Recognition of a perlucin-like protein by a nanobody

The target was a perlucin-like protein from Saccostrea cucullata.

Target sequence: CSFISLSMYQNTCSQLHSKLAEPMTIEEARFLISYSHTLGHSYWLGISDHVLEGRWEYSSTQTAIKFDMFFPGQPTTGTSENCMIMWYPHGNEWGDEVCSYSYHFVCEQDQTGPANVIG

Starting nanobody, numbered sequentially along the chain: QVQLQESGGGLVQAGGSLRLSCKASGIIFSLVRMTWYRQAPGKERELVALINILGITYTVDSVKGRFTISRDNVQNTVYLEMNNLKPEDTAVYYCNARDPELMEDYWGQGTQVTVSS

Predicted structure:
Amino acid sequence: CSFISLSMYQNTCSQLHSKLAEPMTIEEARFLISYSHTLGHSYWLGISDHVLEGRWEYSSTQTAIKFDMFFPGQPTTGTSENCMIMWYPHGNEWGDEVCSYSYHFVCEQDQTGPANVIG
Amino acid sequence: QVQLQESGGGLVQAGGSLRLSCKASGIIFSLVRMTWYRQAPGKERELVALINILGITYTVDSVKGRFTISRDNVQNTVYLEMNNLKPEDTAVYYCNARDPELMEDYWGQGTQVTVSS
Repeated sequence: CSFISLSMYQNTCSQLHSKLAEPMTIEEARFLISYSHTLGHSYWLGISDHVLEGRWEYSSTQTAIKFDMFFPGQPTTGTSENCMIMWYPHGNEWGDEVCSYSYHFVCEQDQTGPANVIG
Repeated sequence: QVQLQESGGGLVQAGGSLRLSCKASGIIFSLVRMTWYRQAPGKERELVALINILGITYTVDSVKGRFTISRDNVQNTVYLEMNNLKPEDTAVYYCNARDPELMEDYWGQGTQVTVSS
């Protein structure tokens, strides 16, 4: 079963000393929306509600999101769409999607890295 | 603190046009998506159009081609240009901004649009 979809993308990112993007500040979220839209695709985020429907959690910390960038009417009802995506037709605002679908993804580097990450 | 003030509503004959405005204060306007909703008597509030921080627009099918949303980040104002108006467009039109930190919506008081035959 291919339902464990985000683990494959997380595994790819970890090979680069990175993790699937998890915007934990509004500034980071706005940056990712803008940047991903310029790239022209929909992108997975490291956020899911697999454990408890409706409780969206960052994959790395297993803590609930503190804010959202959902497009109006998102997330949709139901239990089949448990992974967070920046959806290109909606200007890369957030939506939920079936975790096993194939989309692009963004890796973000460890926050303890070089000063250029901190600014 | 956040205030949204709609204007530009009124009575117009079918086939006519109106331009709605919504001026925002108390938010960093360029950093929030702006949305127009409408509510007809006895119906639930429904999405009409939105424009995100990148200037990308979305309009619902029922008004696509007739309504155009735009924003002026200098004047902190979002506009809804409504053309070829139909009696079915009669509603109170509301401006909305969402606070992503509080995960809450801010609403204006609404402006009445009435389209007569």

Every structure described here, and every gain, loss or neutral effect, was estimated by computation rather than measured.

The first mutant combined I53S and E104K, and the computed verdict was a gain. In CDR2, I53 had rested against target R30, whereas the serine formed a hydrogen bond with it, a natural pairing for a hydroxyl and an arginine. Binder L54 also came against R30, while binder L31 let go of it. Position 104 in CDR3 made no lasting contact before or after, although its charge reversal could have contributed. Both mutations entered the parent sequence, the best design so far and the basis for the next mutant.

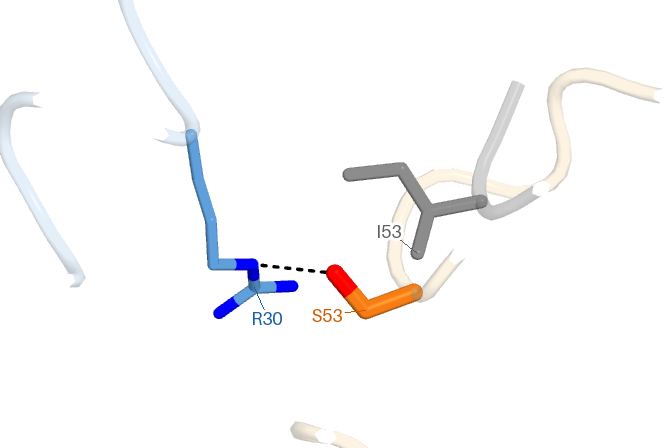
I53S beside target R30, with the old side chain in gray, the new one in orange and the target in blue. The close-ups each come from a single predicted structure, whose polar contacts are dashed; only those that persist from model to model count as bonds in the text.

S30Y with I56Q seemed to leave predicted affinity about intact. Position 30 in CDR1 only grazed target R30 as either residue. In CDR2, glutamine gave up the isoleucine's close fit against target H37 and G91. Binder R33 lost its salt bridge to target E93, but new hydrogen bonds, including one from binder N52 to E93, may have compensated. Neither mutation was kept.

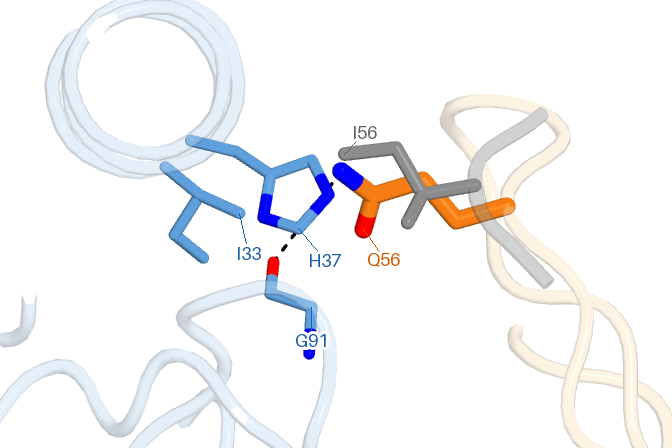
I56Q with target I33, H37 and G91.

The L50K form was predicted to grip the target far less tightly. L50 in CDR2 had lain against target F71 and P72, and the lysine mutant could not be placed reliably on the target. Those two rings offer a nonpolar surface, where burying a charged amine would probably be costly. Leucine stayed.

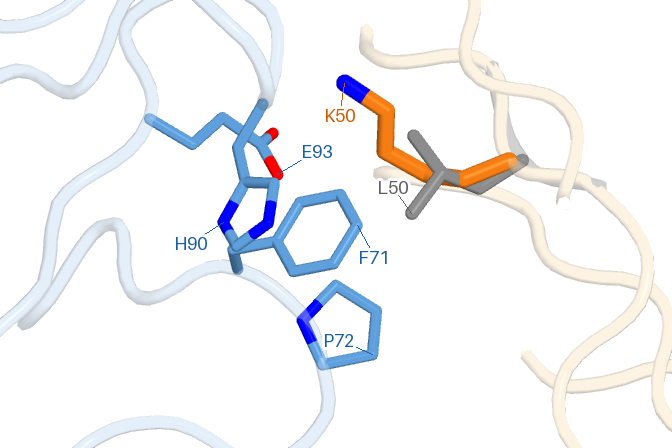
L50K with target F71, P72, H90 and E93.

The modelled interaction of the S53D mutant kept roughly the strength of the parent sequence. Aspartate replaced the serine's hydrogen bond to target R30 with a salt bridge and close packing, and binder L31 regained a backbone hydrogen bond to that arginine. The cost of stripping water from two charged groups may have cancelled their attraction. Serine was retained.

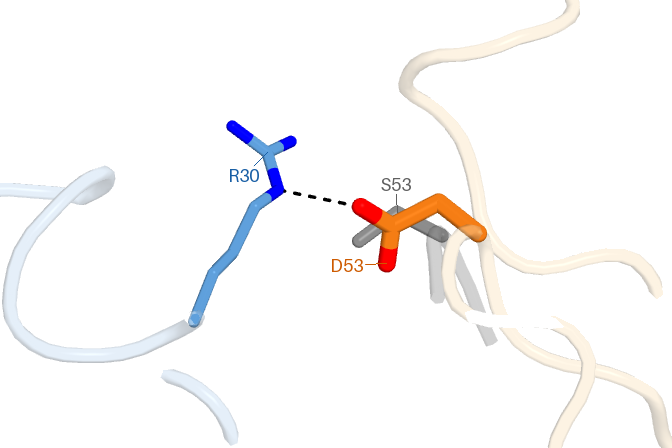
S53D beside target R30.

With S30D and L102R in place, the nanobody was expected to bind more tightly. D30, like the serine before it, only brushed target R30, and position 102 in CDR3 had no steady partner either way. The visible gain was that binder L31 settled against R30 again. Longer-range attraction between the aspartate and the target arginine was plausible, but the contacts did not show which mutation mattered. Both joined the parent sequence.

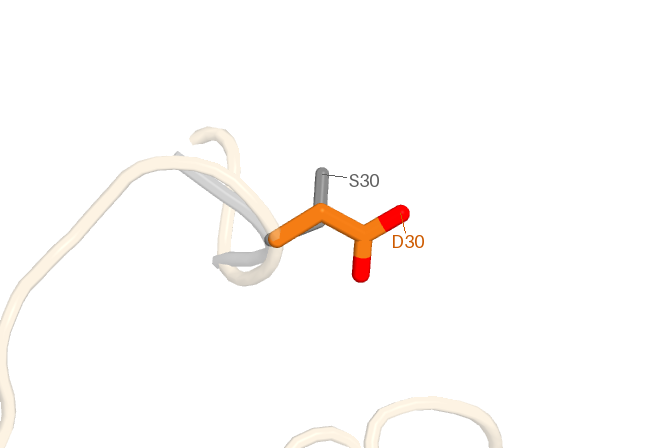
S30D, with no target residue near enough to be drawn.

For S53N, the computed verdict was a loss. Asparagine touched target R30 without reproducing the serine's hydrogen bond. Binder L54 also parted from target I33, and binder M103 from target K66. Since aspartate had been tolerated, this position appeared to favor an actual hydrogen bond or salt bridge to the arginine over polarity alone. The mutation was dropped.

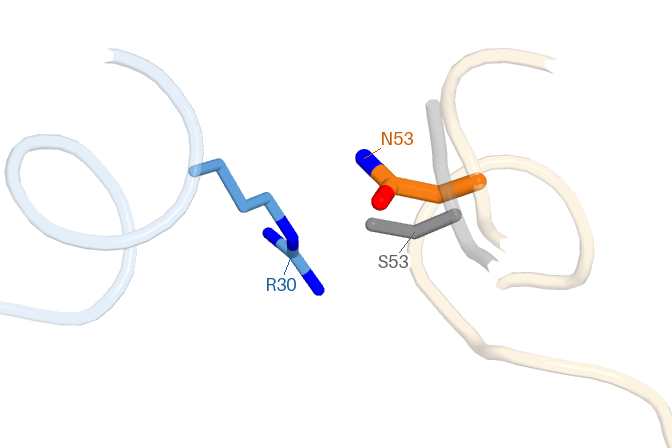
S53N beside target R30.

D30S with I56V seemed to diminish predicted affinity sharply. The restored serine lacked even the aspartate's glancing contact with target R30. V56 kept the isoleucine's contact with target H37 and also met G91, while binder M103 lost target K66. These small shifts did not account for so large a decline, and the pair was set aside.

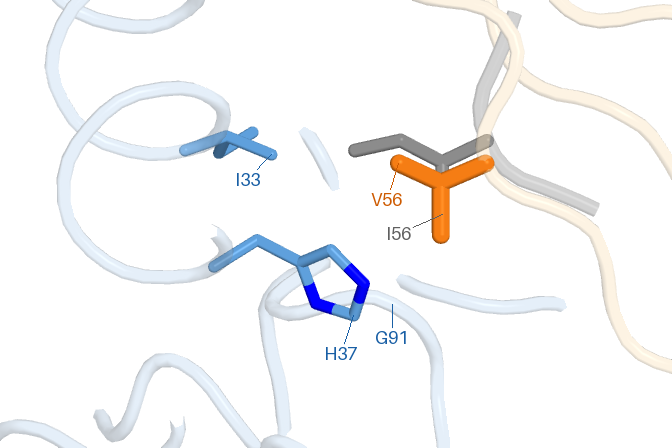
I56V, from the mutant also carrying D30S, with target I33, H37 and G91.

The form carrying I56V alone was predicted to hold the target far less tightly, so this mutation was damaging even with D30 present. Valine again lay against target H37 and G91, and binder M103 lost both target K66 and D68. Valine is one carbon smaller than isoleucine and may have filled the space beside the target helix less well, although the local contacts showed no such deficit. I56 remained.

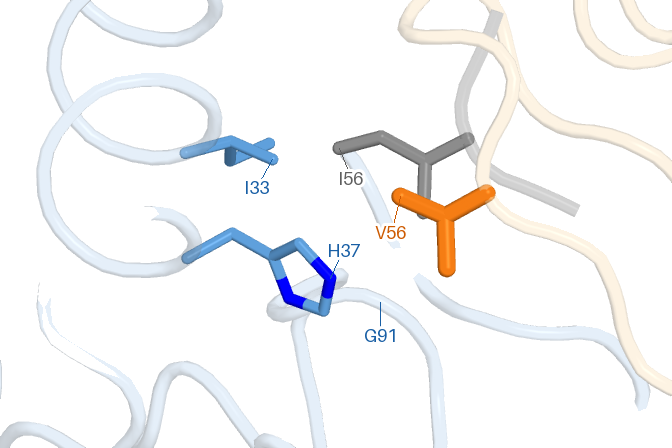
The single mutation I56V with target I33, H37 and G91.

The modelled interaction of the mutant combining I56V and M103A was much weaker than that of the parent sequence. In CDR3, the long, flexible M103 had stretched along target K66, F67 and D68, and alanine held none of them. Valine made the same contacts as before. Because I56V was already very costly alone, the price of shortening the methionine could not be separated out. Neither mutation went forward.

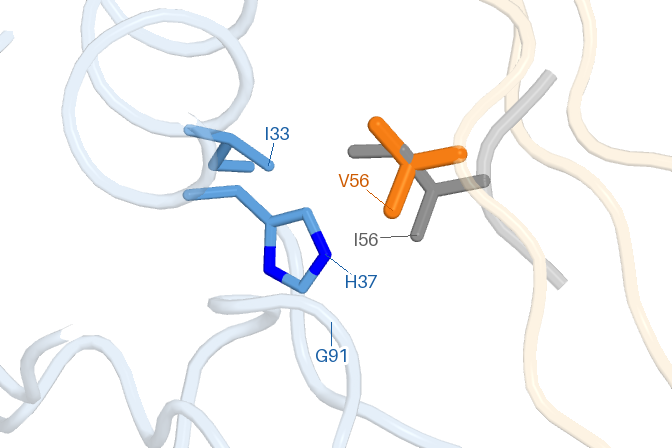
I56V, from the mutant also carrying M103A, with target I33, H37 and G91.

With L54D in place, the nanobody was expected to bind more loosely. This CDR2 leucine had spanned R30, I33 and S34 on a target helix. Aspartate made a hydrogen bond to S34 but surrendered that packing, and binder M103 slipped from target K66 and D68. A polar bond was apparently poor payment for the lost nonpolar cover, and leucine was kept.

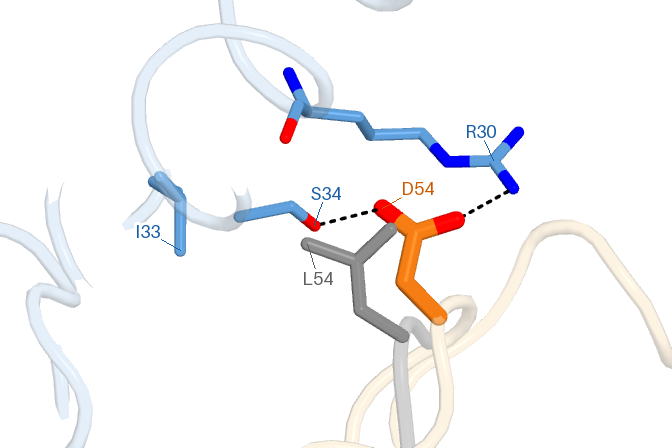
L54D with target R30, I33 and S34.

For R33F with Y58Q, the computed verdict was a heavy loss. R33 in CDR1 had donated a hydrogen bond to the backbone of target F70, leaned on P72 and formed a salt bridge with E93. Y58 in CDR2 had rested on target F71. No dependable bound arrangement emerged for the mutant. Phenylalanine cannot supply the arginine's polar bonds and glutamine lacks the tyrosine's ring, so either could have been responsible. Both were discarded.

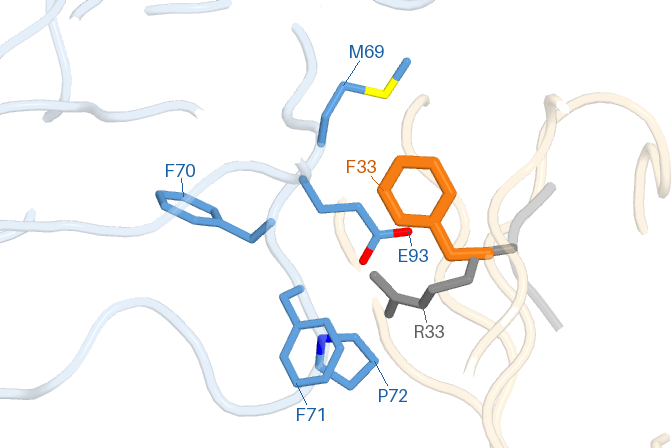
R33F with target M69, F70, F71, P72 and E93.

R33S with S53I seemed to lower predicted affinity. Serine at binder position 33 still touched target P72 and hydrogen-bonded to E93, but the salt bridge and the bond to the F70 backbone were gone. Isoleucine at position 53 lay against target R30 and I33 without a hydrogen bond, and binder L54 lost contact with R30. Each mutation thus removed a polar interaction, a likely source of the decline, and the parent sequence stood.

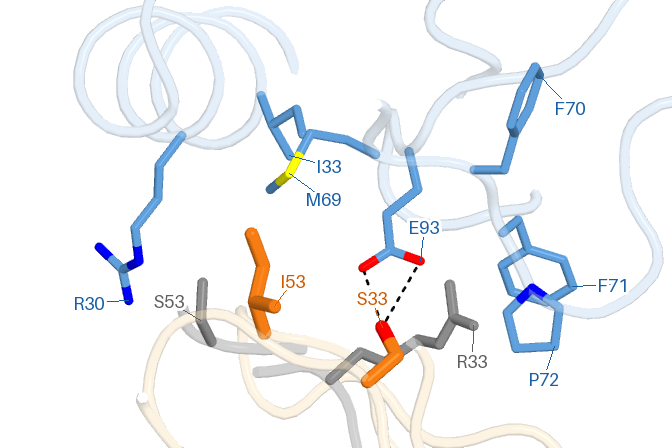
R33S and S53I with target residues including R30, I33, F70, P72 and E93.

The form carrying L54Q and I56K was predicted to grip the target far less tightly. The leucine and isoleucine had together covered the target helix at R30, I33, S34 and H37. With a polar and a charged side chain in their places, the binding geometry became uncertain. This suggested that the helix face needed nonpolar partners, although glutamine at position 56 had been tolerated earlier alongside S30Y. The pair was rejected.

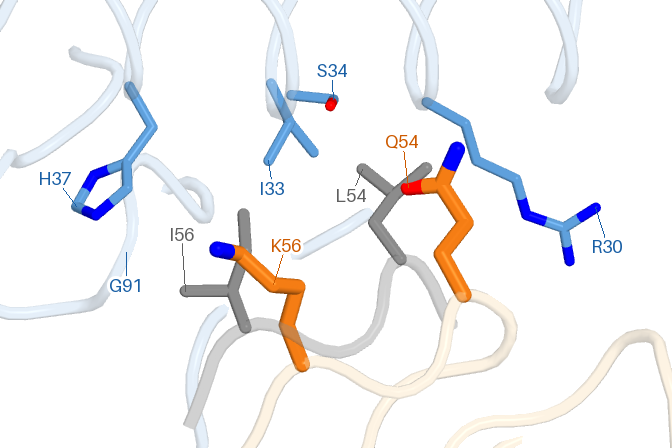
L54Q and I56K with target R30, I33, S34, H37 and G91.

The modelled interaction of the L50M mutant gained strength over the parent sequence. Methionine preserved the leucine's contacts with target F71 and P72 and extended to E93. Binder T35 and framework residue L47 closed in on P72, and binder N52 formed a hydrogen bond to E93. In exchange, binder R33 lost its salt bridge to E93 and binder P100 left target M69. A flexible, unbranched side chain probably fitted this surface better, provided that it was uncharged, given the result with lysine. L50M became part of the parent sequence.

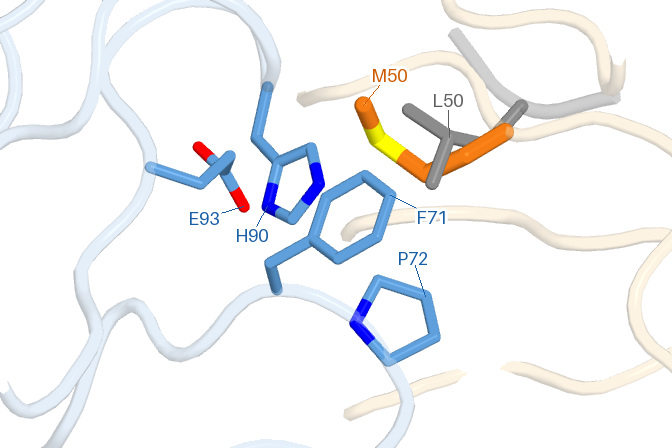
L50M with target F71, P72, H90 and E93.

With L54F and P100M in place, the nanobody was expected to bind much more loosely. Phenylalanine met the same helix residues as leucine. In CDR3, P100 had touched target I26 and shared a main-chain hydrogen bond with target D68, and methionine exchanged both for contact with target M69. Losing the rigid proline may have unsettled the loop, but the larger ring at position 54 could equally have done the harm. Neither was retained.

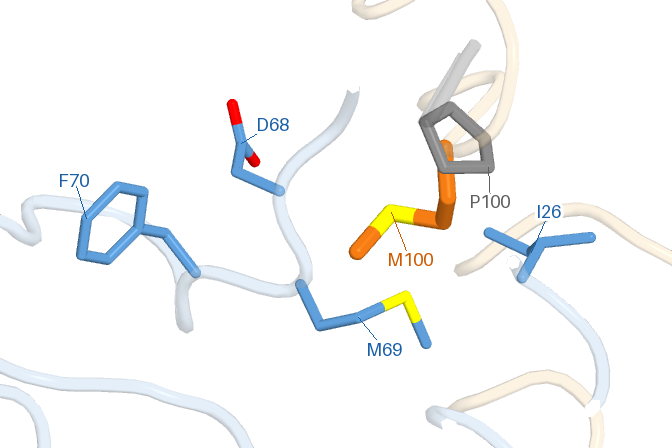
P100M with target I26, D68, M69 and F70.

For R33I with P100R, the computed verdict was a large loss. Isoleucine at binder position 33 lay against target P72 and E93 but could not bond to the F70 backbone. The new R100 took over that bond and added salt bridges to target D68 and E93, while giving up the proline's contact with target I26 and its main-chain bond to D68. Binder L47 also left P72, and binder M50 left E93. The added charge pairs apparently could not replace the original fit, and the mutant was dropped.

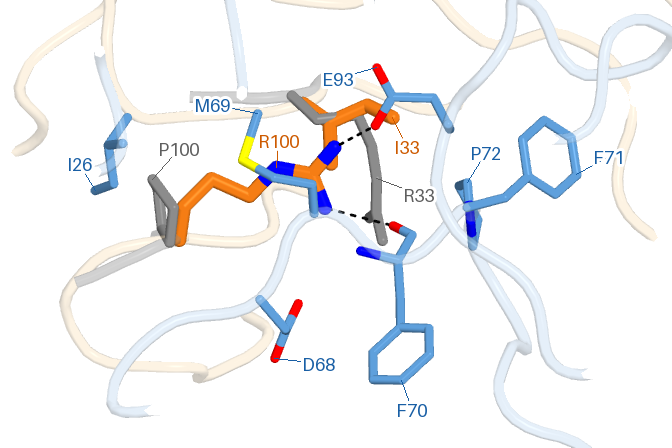
P100R and R33I with target residues including I26, D68, F70, P72 and E93.

E101V seemed to leave predicted affinity essentially unchanged. Glutamate and valine at this CDR3 position both rested against target I26, which suggested that the contact relied on side-chain carbons and had little need of the charge. The parent sequence kept its glutamate.

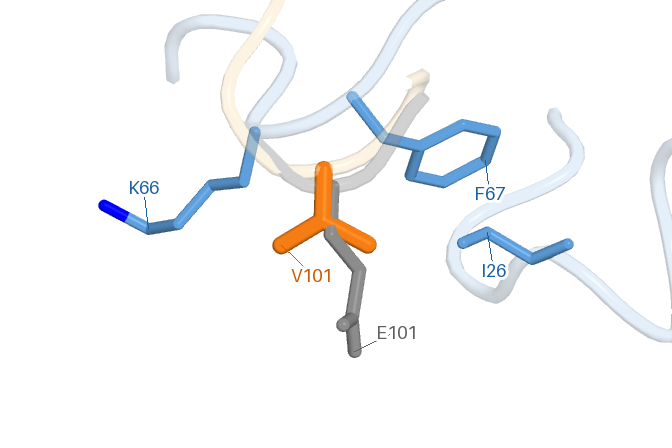
E101V with target I26, K66 and F67.

The form carrying L54F alone was predicted to hold the target far less tightly. Phenylalanine stayed against target R30 and S34 but lost the leucine's contact with target I33. A broad, flat ring probably followed the helix surface less well than a branched aliphatic chain. L54F could therefore have accounted for the earlier loss alongside P100M, which left the effect of that proline mutation unresolved. Leucine stayed.

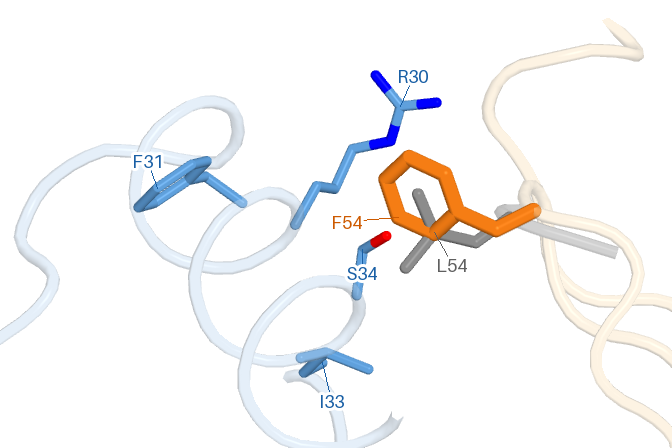
L54F with target R30, F31, I33 and S34.

The modelled interaction of the mutant combining R33T and E101V lost strength against the parent sequence. Threonine hydrogen-bonded to target E93 but lacked the arginine's reach to target P72 and the F70 backbone. Valine again touched target I26. Since E101V alone had been neutral, the loss most likely came from removing binder R33. The pair was not kept.

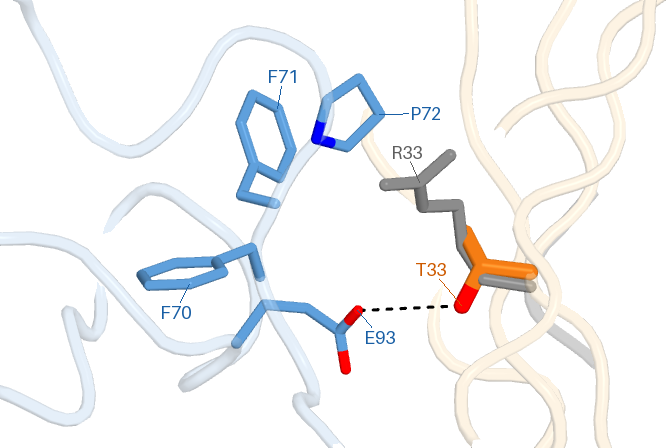
R33T with target F70, F71, P72 and E93.

The best design overall carried S30D, L50M, I53S, L102R and E104K. Its interface was modelled with confidence, and it was predicted to bind far better than the starting nanobody.

Final sequence: QVQLQESGGGLVQAGGSLRLSCKASGIIFDLVRMTWYRQAPGKERELVAMINSLGITYTVDSVKGRFTISRDNVQNTVYLEMNNLKPEDTAVYYCNARDPERMKDYWGQGTQVTVSS

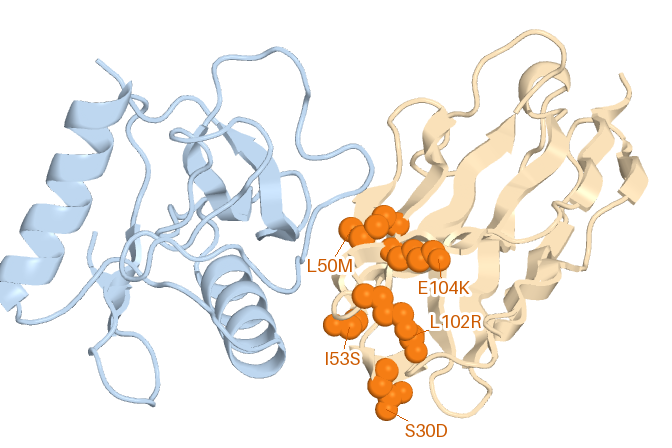
The whole final complex, with the target in pale blue, the binder in pale orange and the side chains that differ from the start as orange spheres.

Around target F71 and P72, the predictions favored a largely nonpolar cradle formed by binder L47, M50 and Y58. Methionine was preferred to leucine at position 50, and lysine was strongly disfavored. Beside this patch they favored arginine at binder position 33, long enough to lie on target P72 and bond to the F70 backbone. Every mutant that replaced it fared worse, although each also carried a second mutation.

Along the target helix from R30 to H37, the predictions favored serine or aspartate at binder position 53 to bond with R30, leucine at 54 and isoleucine at 56. Shape appeared to matter as well as hydrophobicity, since phenylalanine at 54 and valine at 56 were each very costly alone. Aspartate at 54 was also a choice to avoid.

In CDR3, the favored design paired R98 with target D68, placed P100 against target I26 and D68, and laid M103 along target K66 to D68, though none of these was tested by a single mutation. Position 101 accepted glutamate or valine. Binder D30, R102 and K104 arrived in improved mutants without steady contacts of their own, so their roles remained uncertain. Overall, the predictions favored closely fitted nonpolar side chains supported by a few well-placed polar bonds, and disfavored trading that fit for extra charge or bulk.